# Reviewing a minibinder interface on UPF0146 protein MMP0557

The site on UPF0146 protein MMP0557, from Methanococcales, posed a problem of mixed chemistry. Its aromatic and aliphatic side chains lay mostly on loops, interspersed with acidic groups and arginines, so a binder had to cover nonpolar surface without stranding the charges beside it. Every structure and every effect on binding described here was computed, not measured.

Target sequence: MDTVFKYIDENYQNLKNNGLKIAELGIGFYFNNAKKLKDSGFDVIVIDINKNAVLDAKDNGLNAFYDDLFEPNFEIYKNVGLIYSFRPPRDLQPFILKIAKKLNCDLIIKALSGEEPIEELKLVNYQGKPIYVWKRD

Starting binder, 82 residues: QLQEIIQKYFDLFEKMLEKAIKAIKGGGDKEEIKKEFARNSYKLYYKLYYLARNEEERDKLREAFSKYAKEARKKLEEVKSQ

Computed backbone of the complex, before any changes:
Amino acid sequence: MDTVFKYIDENYQNLKNNGLKIAELGIGFYFNNAKKLKDSGFDVIVIDINKNAVLDAKDNGLNAFYDDLFEPNFEIYKNVGLIYSFRPPRDLQPFILKIAKKLNCDLIIKALSGEEPIEELKLVNYQGKPIYVWKRD
Amino acid sequence: QLQEIIQKYFDLFEKMLEKAIKAIKGGGDKEEIKKEFARNSYKLYYKLYYLARNEEERDKLREAFSKYAKEARKKLEEVKSQ
Repeated sequence: MDTVFKYIDENYQNLKNNGLKIAELGIGFYFNNAKKLKDSGFDVIVIDINKNAVLDAKDNGLNAFYDDLFEPNFEIYKNVGLIYSFRPPRDLQPFILKIAKKLNCDLIIKALSGEEPIEELKLVNYQGKPIYVWKRD
Repeated sequence: QLQEIIQKYFDLFEKMLEKAIKAIKGGGDKEEIKKEFARNSYKLYYKLYYLARNEEERDKLREAFSKYAKEARKKLEEVKSQ
């Protein structure tokens, strides 16, 4: 359950030095990854279209924003240097990738078990567990 | 209770899918219709996900949503526009 946190913590420490944020897209009601990243010293924002999810995230101490990832408001993403999503619906993934490309930042997706993600993502075997990554140019 | 949640989701999902298919056949913008369907399906999923009592029920809802979304993706891609 914490593979995304561990991968980011191991590979993206430079975001701290560069003053860049991490954004979790489609946070829903599972806050553990964002909380662990925040507790580790990353500047984290979290985003969902469900207003209750945003309120619950705020109640859990997260910097949460309402947004429709199918028609994103890029002002929310100011100074974001990495985006990730935990178990996003397959149909949302092309739109998440469009956001990563617009921001010119890396994208990390932990896919739902047994679901094939979009083709543009590359499989990374991190400590025996699959994650999917798109690297910026 | 979980069975009722899944059945309610399935009924609403099929109505949205039928509406999207009719719109494509009627000459609507296929890519915009697919996007709107995906957005509305995602919103519906989260309303039902919020009602789940535990992580086991949430996992079952995720699996059901993934299955129906895959089937709908195939159907919408195959629809011929007028």

The binder met the target through its second and third helices. Each step edited the incumbent, meaning the best design up to that point, and was compared with it.

## The middle of helix 2

Step 1 combined Tyr42 to Phe in helix 2 with Arg62 to Tyr and Arg73 to Asp in helix 3, and carrying these edits the binder was predicted to attach far less firmly. Tyr42 had rested among the target's Ile49, Pro89 and Leu92, Arg62 had lain against target Leu112, and Arg73 had formed a salt bridge with target Asp91. The variant could not be placed reliably. An aspartate facing Asp91 may have been repelled, but the blame could not be divided among the edits.

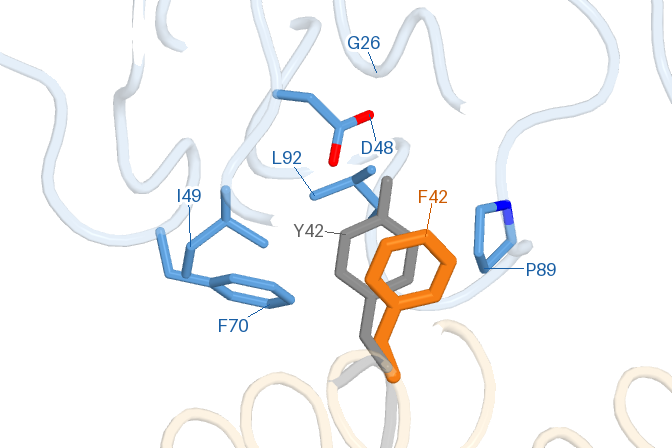
Tyr42 to Phe, with the variant laid onto the earlier pose, showing the old side chain in gray, the new one in orange and target residues including Ile49, Pro89 and Leu92 in blue. In every panel, a dashed line is a polar contact in that particular model; the text counts only contacts that most of the models share.

When step 2 introduced Tyr42 to Phe alone, the computed verdict for binding was impairment. Removing just the hydroxyl left the pose uncertain, although the setback was smaller than in step 1. Tyr42 had shown no hydrogen bond to the target, so the contacts did not explain why the hydroxyl mattered. The starting design remained the incumbent.

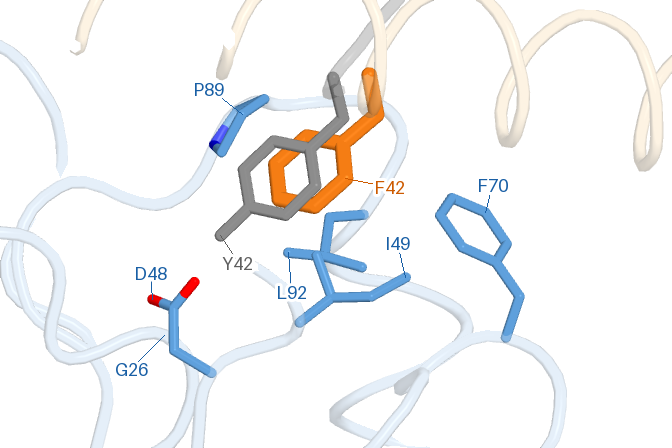
Tyr42 to Phe, with target Ile49, Phe70, Pro89 and Leu92.

Step 3, Tyr46 to Lys, read as a large gain for predicted binding. The tyrosine, one turn along from position 42, had lain against the target's Gly28, Phe29 and Asn50. Lysine instead formed a salt bridge with target Asp48, leaned on Ile49 and made a backbone hydrogen bond with Asn50. A long chain with a positive tip probably suited this pairing of an acid and a nonpolar neighbor. Binder Arg39 lost its salt bridge to target Glu71, but Lys46 was carried forward.

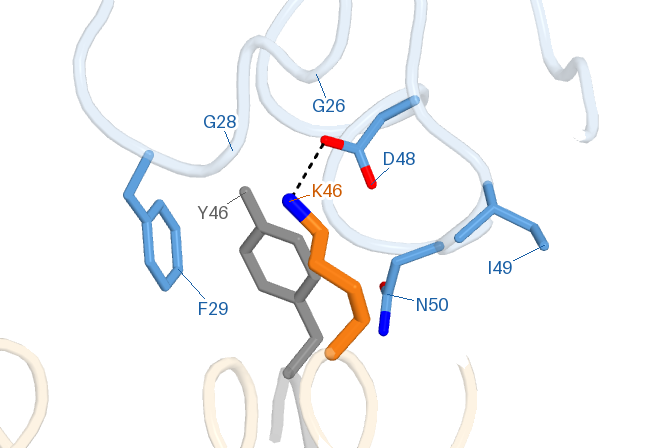
Tyr46 to Lys, with target Gly28, Phe29, Asp48, Ile49 and Asn50.

## Helix 3 and the charged face of helix 2

Step 4 put Glu63 to Gln on the binder, and modelled binding went up against the incumbent. The helix 3 glutamate had made no lasting contact, whereas glutamine settled against target Leu112. A neutral amide is plausibly easier to hold beside a leucine than a charged carboxylate. The edit was kept, although binder Asp59 lost its salt bridge to target Arg87.

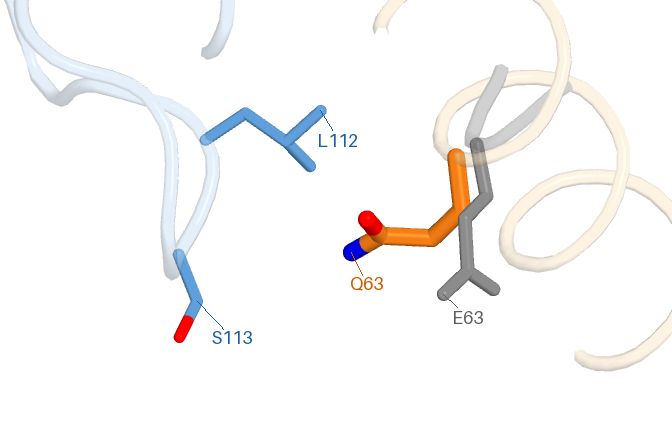
Glu63 to Gln, with target Leu112 and Ser113.

Carrying Arg39 to Met, Lys46 to Asn and Ala69 to Tyr, the binder of step 5 was expected to attach far less firmly. Arg39 and Lys46 had paired with the target's Asp68 and Asp48, respectively, while Ala69 in helix 3 had only grazed target Asp91. No trustworthy pose emerged. Losing the positive charges was a plausible cause, as was the added bulk at position 69, and none of the edits was kept.

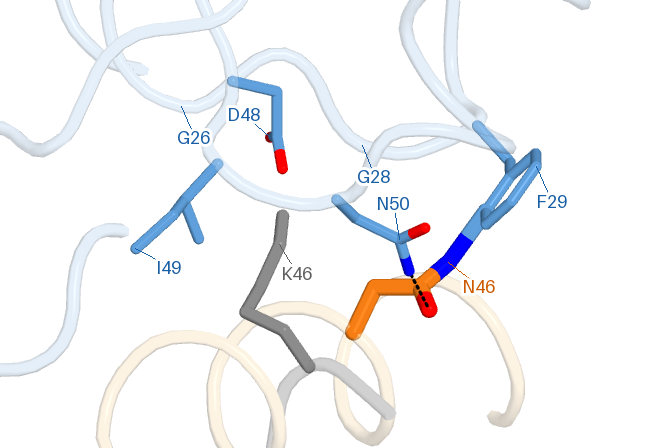
Lys46 to Asn, with target Asp48, Ile49 and Asn50.

With Lys43 to Val introduced in step 6, the predicted verdict was essentially no change. The helix 2 lysine had rested on target Ile49, which the shorter valine scarcely reached. That contact apparently contributed little, and the incumbent stood.

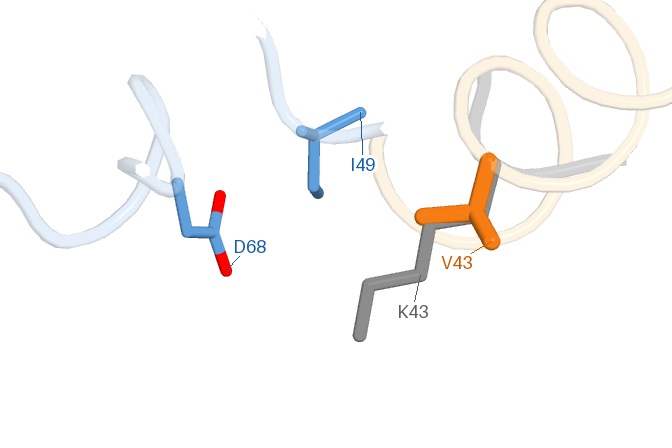
Lys43 to Val, with target Ile49 and Asp68.

Step 7, Lys47 to Asn, amounted to a non-event for computed binding. A glancing contact between helix 2 and target Asn50 became a hydrogen bond, while binder Glu55 lost its salt bridge to target Arg87. These changes may have offset each other, or each may have been worth little. Lys47 stayed.

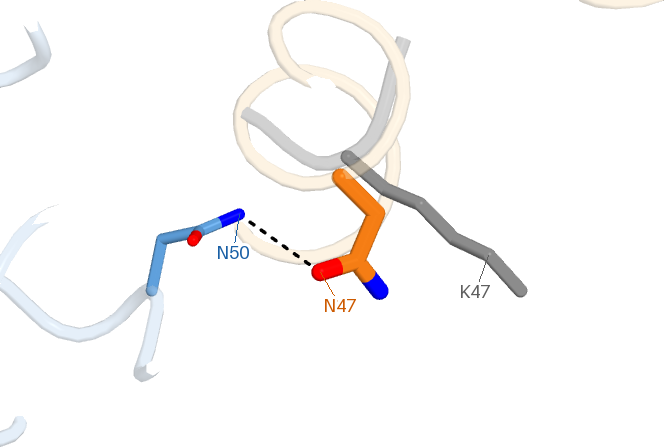
Lys47 to Asn, with target Asn50.

## Around the target's Phe70

Step 8 placed Tyr42 to Gln on the binder, and predicted binding fell far below the incumbent's. The tyrosine had spanned the target's Ile49, Phe70, Pro89 and Leu92, but glutamine reached only Phe70. A small polar amide was presumably a poor cover for this nonpolar patch. Binder Asp59 regained target Arg87, while binder Tyr50 and Arg58 lost their contacts with target Asp56 and Phe29, respectively. The edit was dropped.

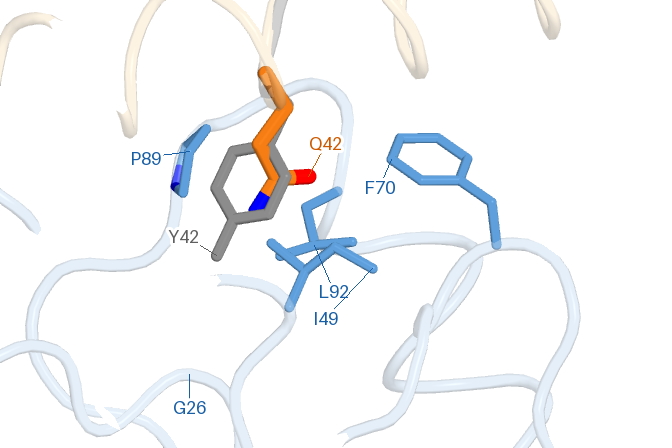
Tyr42 to Gln, with target Ile49, Phe70, Pro89 and Leu92.

Carrying Lys35 to Gln in step 9, the binder was predicted to attach less firmly. Early in helix 2, the lysine had lain along the target's Phe70 and Phe95 and formed a salt bridge with Glu71. Glutamine retained only Phe95, suggesting that both reach and charge were useful here. A new contact between binder Arg39 and target Glu71 did not compensate, and Lys35 stayed.

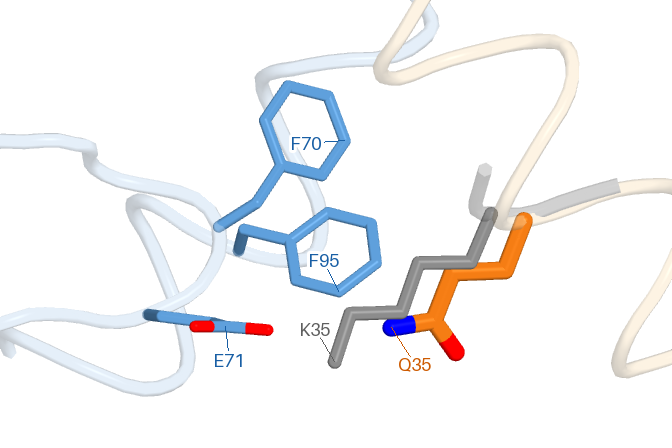
Lys35 to Gln, with target Phe70, Glu71 and Phe95.

## The target's Phe29 and Leu112 loops

When step 10 introduced Tyr49 to Ala, Ser66 to Ala and Gln82 to Asn, the modelled verdict for binding was improvement. In helix 2, Ala49 barely reached target Phe29, against which the tyrosine had rested. In helix 3, Ala66 gave up a hydrogen bond to target Glu115 and only brushed that residue and Leu112. The binder's terminal residue had no persistent contact in either form.

Elsewhere, binder Lys46 drew closer to target Asp48, while binder Tyr50 and Glu55 lost polar links to target Asp56 and Arg87. Smaller side chains may have let the helices seat better, but the contacts offered little explanation and no single edit could be credited. All three were carried forward.

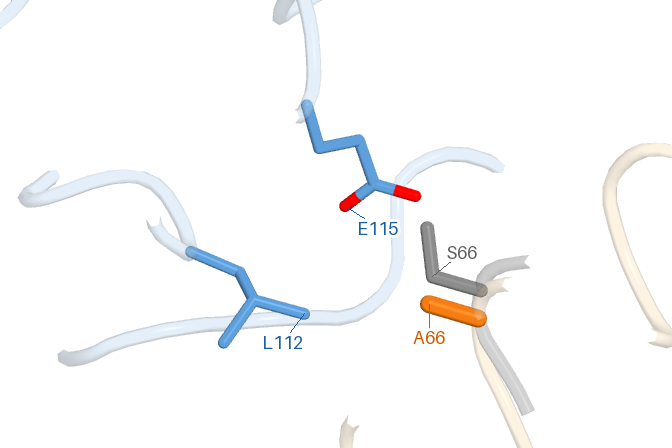
Ser66 to Ala, with target Leu112 and Glu115.

Step 11, Tyr50 to His, read as neutral for predicted binding. Late in helix 2, histidine preserved the tyrosine's contacts with target Phe29 and Asn52 and added a hydrogen bond to Asn52. Such a bond may merely replace one made with water. The incumbent was unchanged.

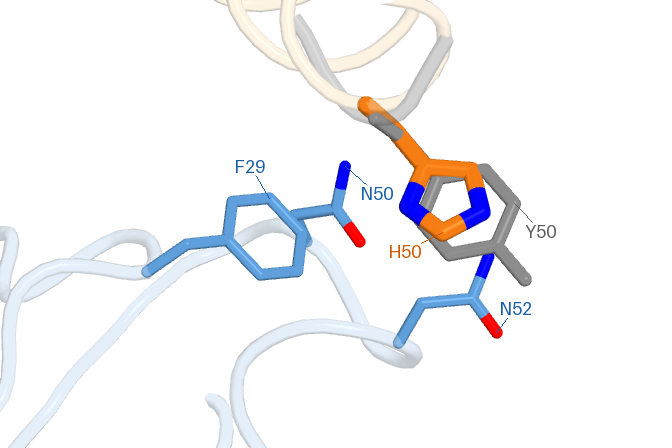
Tyr50 to His, with target Phe29, Asn50 and Asn52.

Step 12 put Ala49 to Trp on the binder, and computed binding went down against the incumbent. Where alanine had skimmed target Phe29, tryptophan pressed against Gly28. The large ring may have crowded the backbone of that loop, and Ala49 stayed.

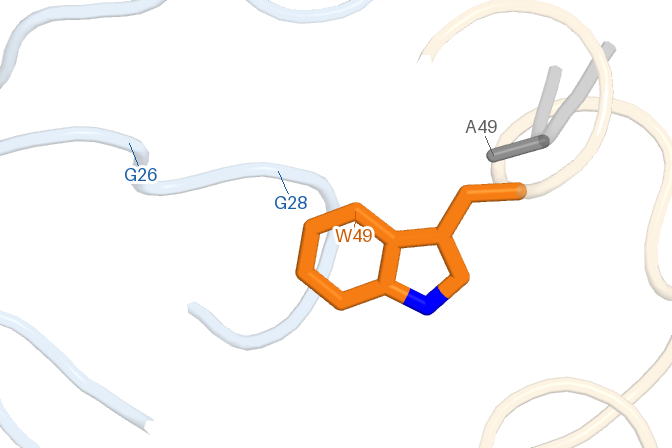
Ala49 to Trp, with target Gly26 and Gly28.

## Along helix 2, from the target's Asp68 to its Asn50

Carrying Arg39 to Gln in step 13, the binder was expected to hold less firmly. Arginine had formed salt bridges with the target's Asp68 and Glu71 and lain against Phe70, whereas glutamine found no stable partner. The pose shifted, and binder Lys35 left target Phe70 and Phe95. Binder Tyr42 gained a hydrogen bond to target Asp68, and binder Tyr45 met target Pro89 and Leu92, but these did not make up the loss. The edit was dropped.

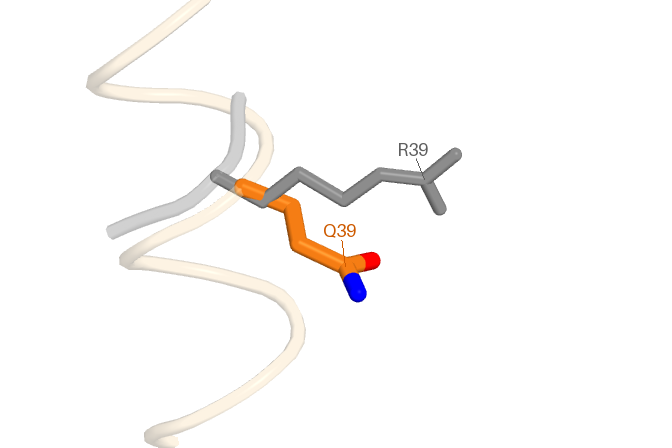
Arg39 to Gln, with the old binder laid onto the new pose and no target residue near enough to be drawn.

With Arg39 to His introduced in step 14, the predicted verdict was about no change. Histidine hydrogen-bonded to target Asp68 and stayed against Phe70 and Glu71, although binder Lys35 lost touch with Phe70. Taken with the glutamine result, this suggested that engaging these residues mattered more than a formal salt bridge. The incumbent kept Arg39.

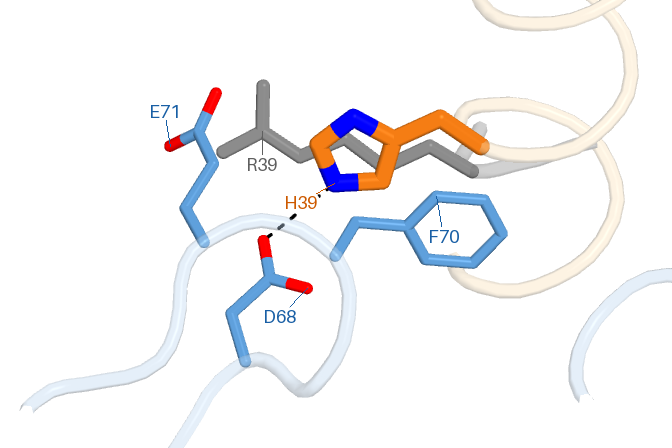
Arg39 to His, with target Asp68, Phe70 and Glu71.

Step 15, Tyr42 to Met, amounted to a large loss for modelled binding. Methionine kept the target's Phe70, Pro89 and Leu92 and reached Asp91, but let go of Ile49. In the shifted pose, binder Lys46 paired with target Asp68, and binder Lys35 left target Phe70 and Phe95. Nonpolar character alone seemed insufficient, and the substitutions at this position together pointed to a need for both ring and hydroxyl. Tyr42 stayed.

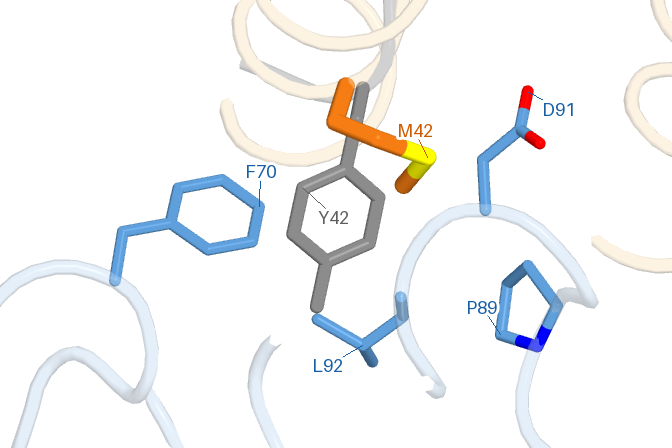
Tyr42 to Met, with the old binder laid onto the new pose beside target Phe70, Pro89, Asp91 and Leu92.

Step 16 placed Tyr50 to Thr on the binder, and predicted binding rose above the incumbent's. Threonine maintained contact with target Phe29 and Asn52 and added a hydrogen bond to target Asn50, while binder Glu55 recovered its salt bridge with target Arg87. Since histidine's bond to Asn52 had brought no gain, the benefit may have come from the smaller side chain or the different partner. The edit was kept.

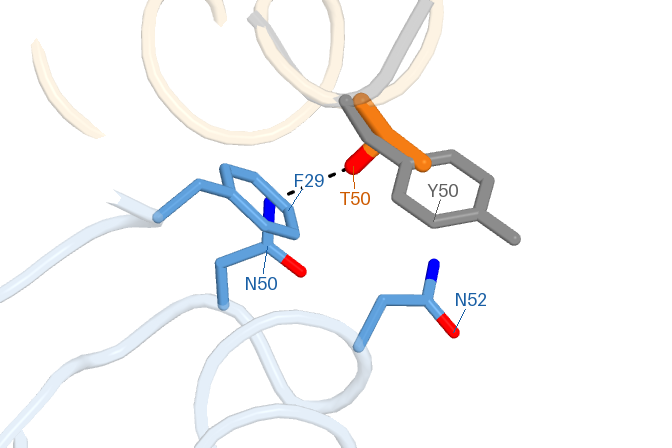
Tyr50 to Thr, with target Phe29, Asn50 and Asn52.

## The interface as a whole

The best design was that of step 16, which carried Tyr46 to Lys, Tyr49 to Ala, Tyr50 to Thr, Glu63 to Gln, Ser66 to Ala and Gln82 to Asn. It was predicted to bind far better than the start, with a confidently modelled interface.

Final binder: QLQEIIQKYFDLFEKMLEKAIKAIKGGGDKEEIKKEFARNSYKLYKKLATLARNEEERDKLRQAFAKYAKEARKKLEEVKSN

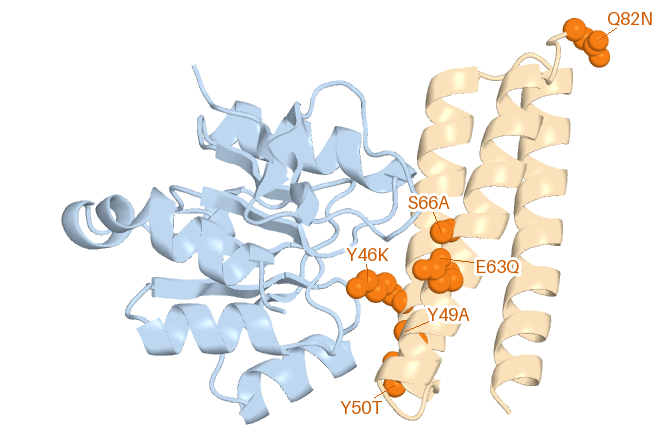
The final complex, with the target in pale blue, the binder in pale orange and side chains that differ from the start as orange spheres.

The predictions favored an interface carried by binder helix 2, with Tyr42 over the target's Ile49, Phe70, Pro89 and Leu92 and Lys46 paired with target Asp48. They also favored lysine at binder position 35 to reach target Phe70, Phe95 and Glu71, and arginine or histidine at binder position 39 to engage target Asp68.

Toward the edges, they preferred a small hydroxyl-bearing side chain at binder position 50 and a neutral amide at 63, and tolerated the substitutions tried at 43 and 47. They argued against replacing the binder's Tyr42, even with phenylalanine, against glutamine at 35 or 39, and against the bulk of tryptophan at 49.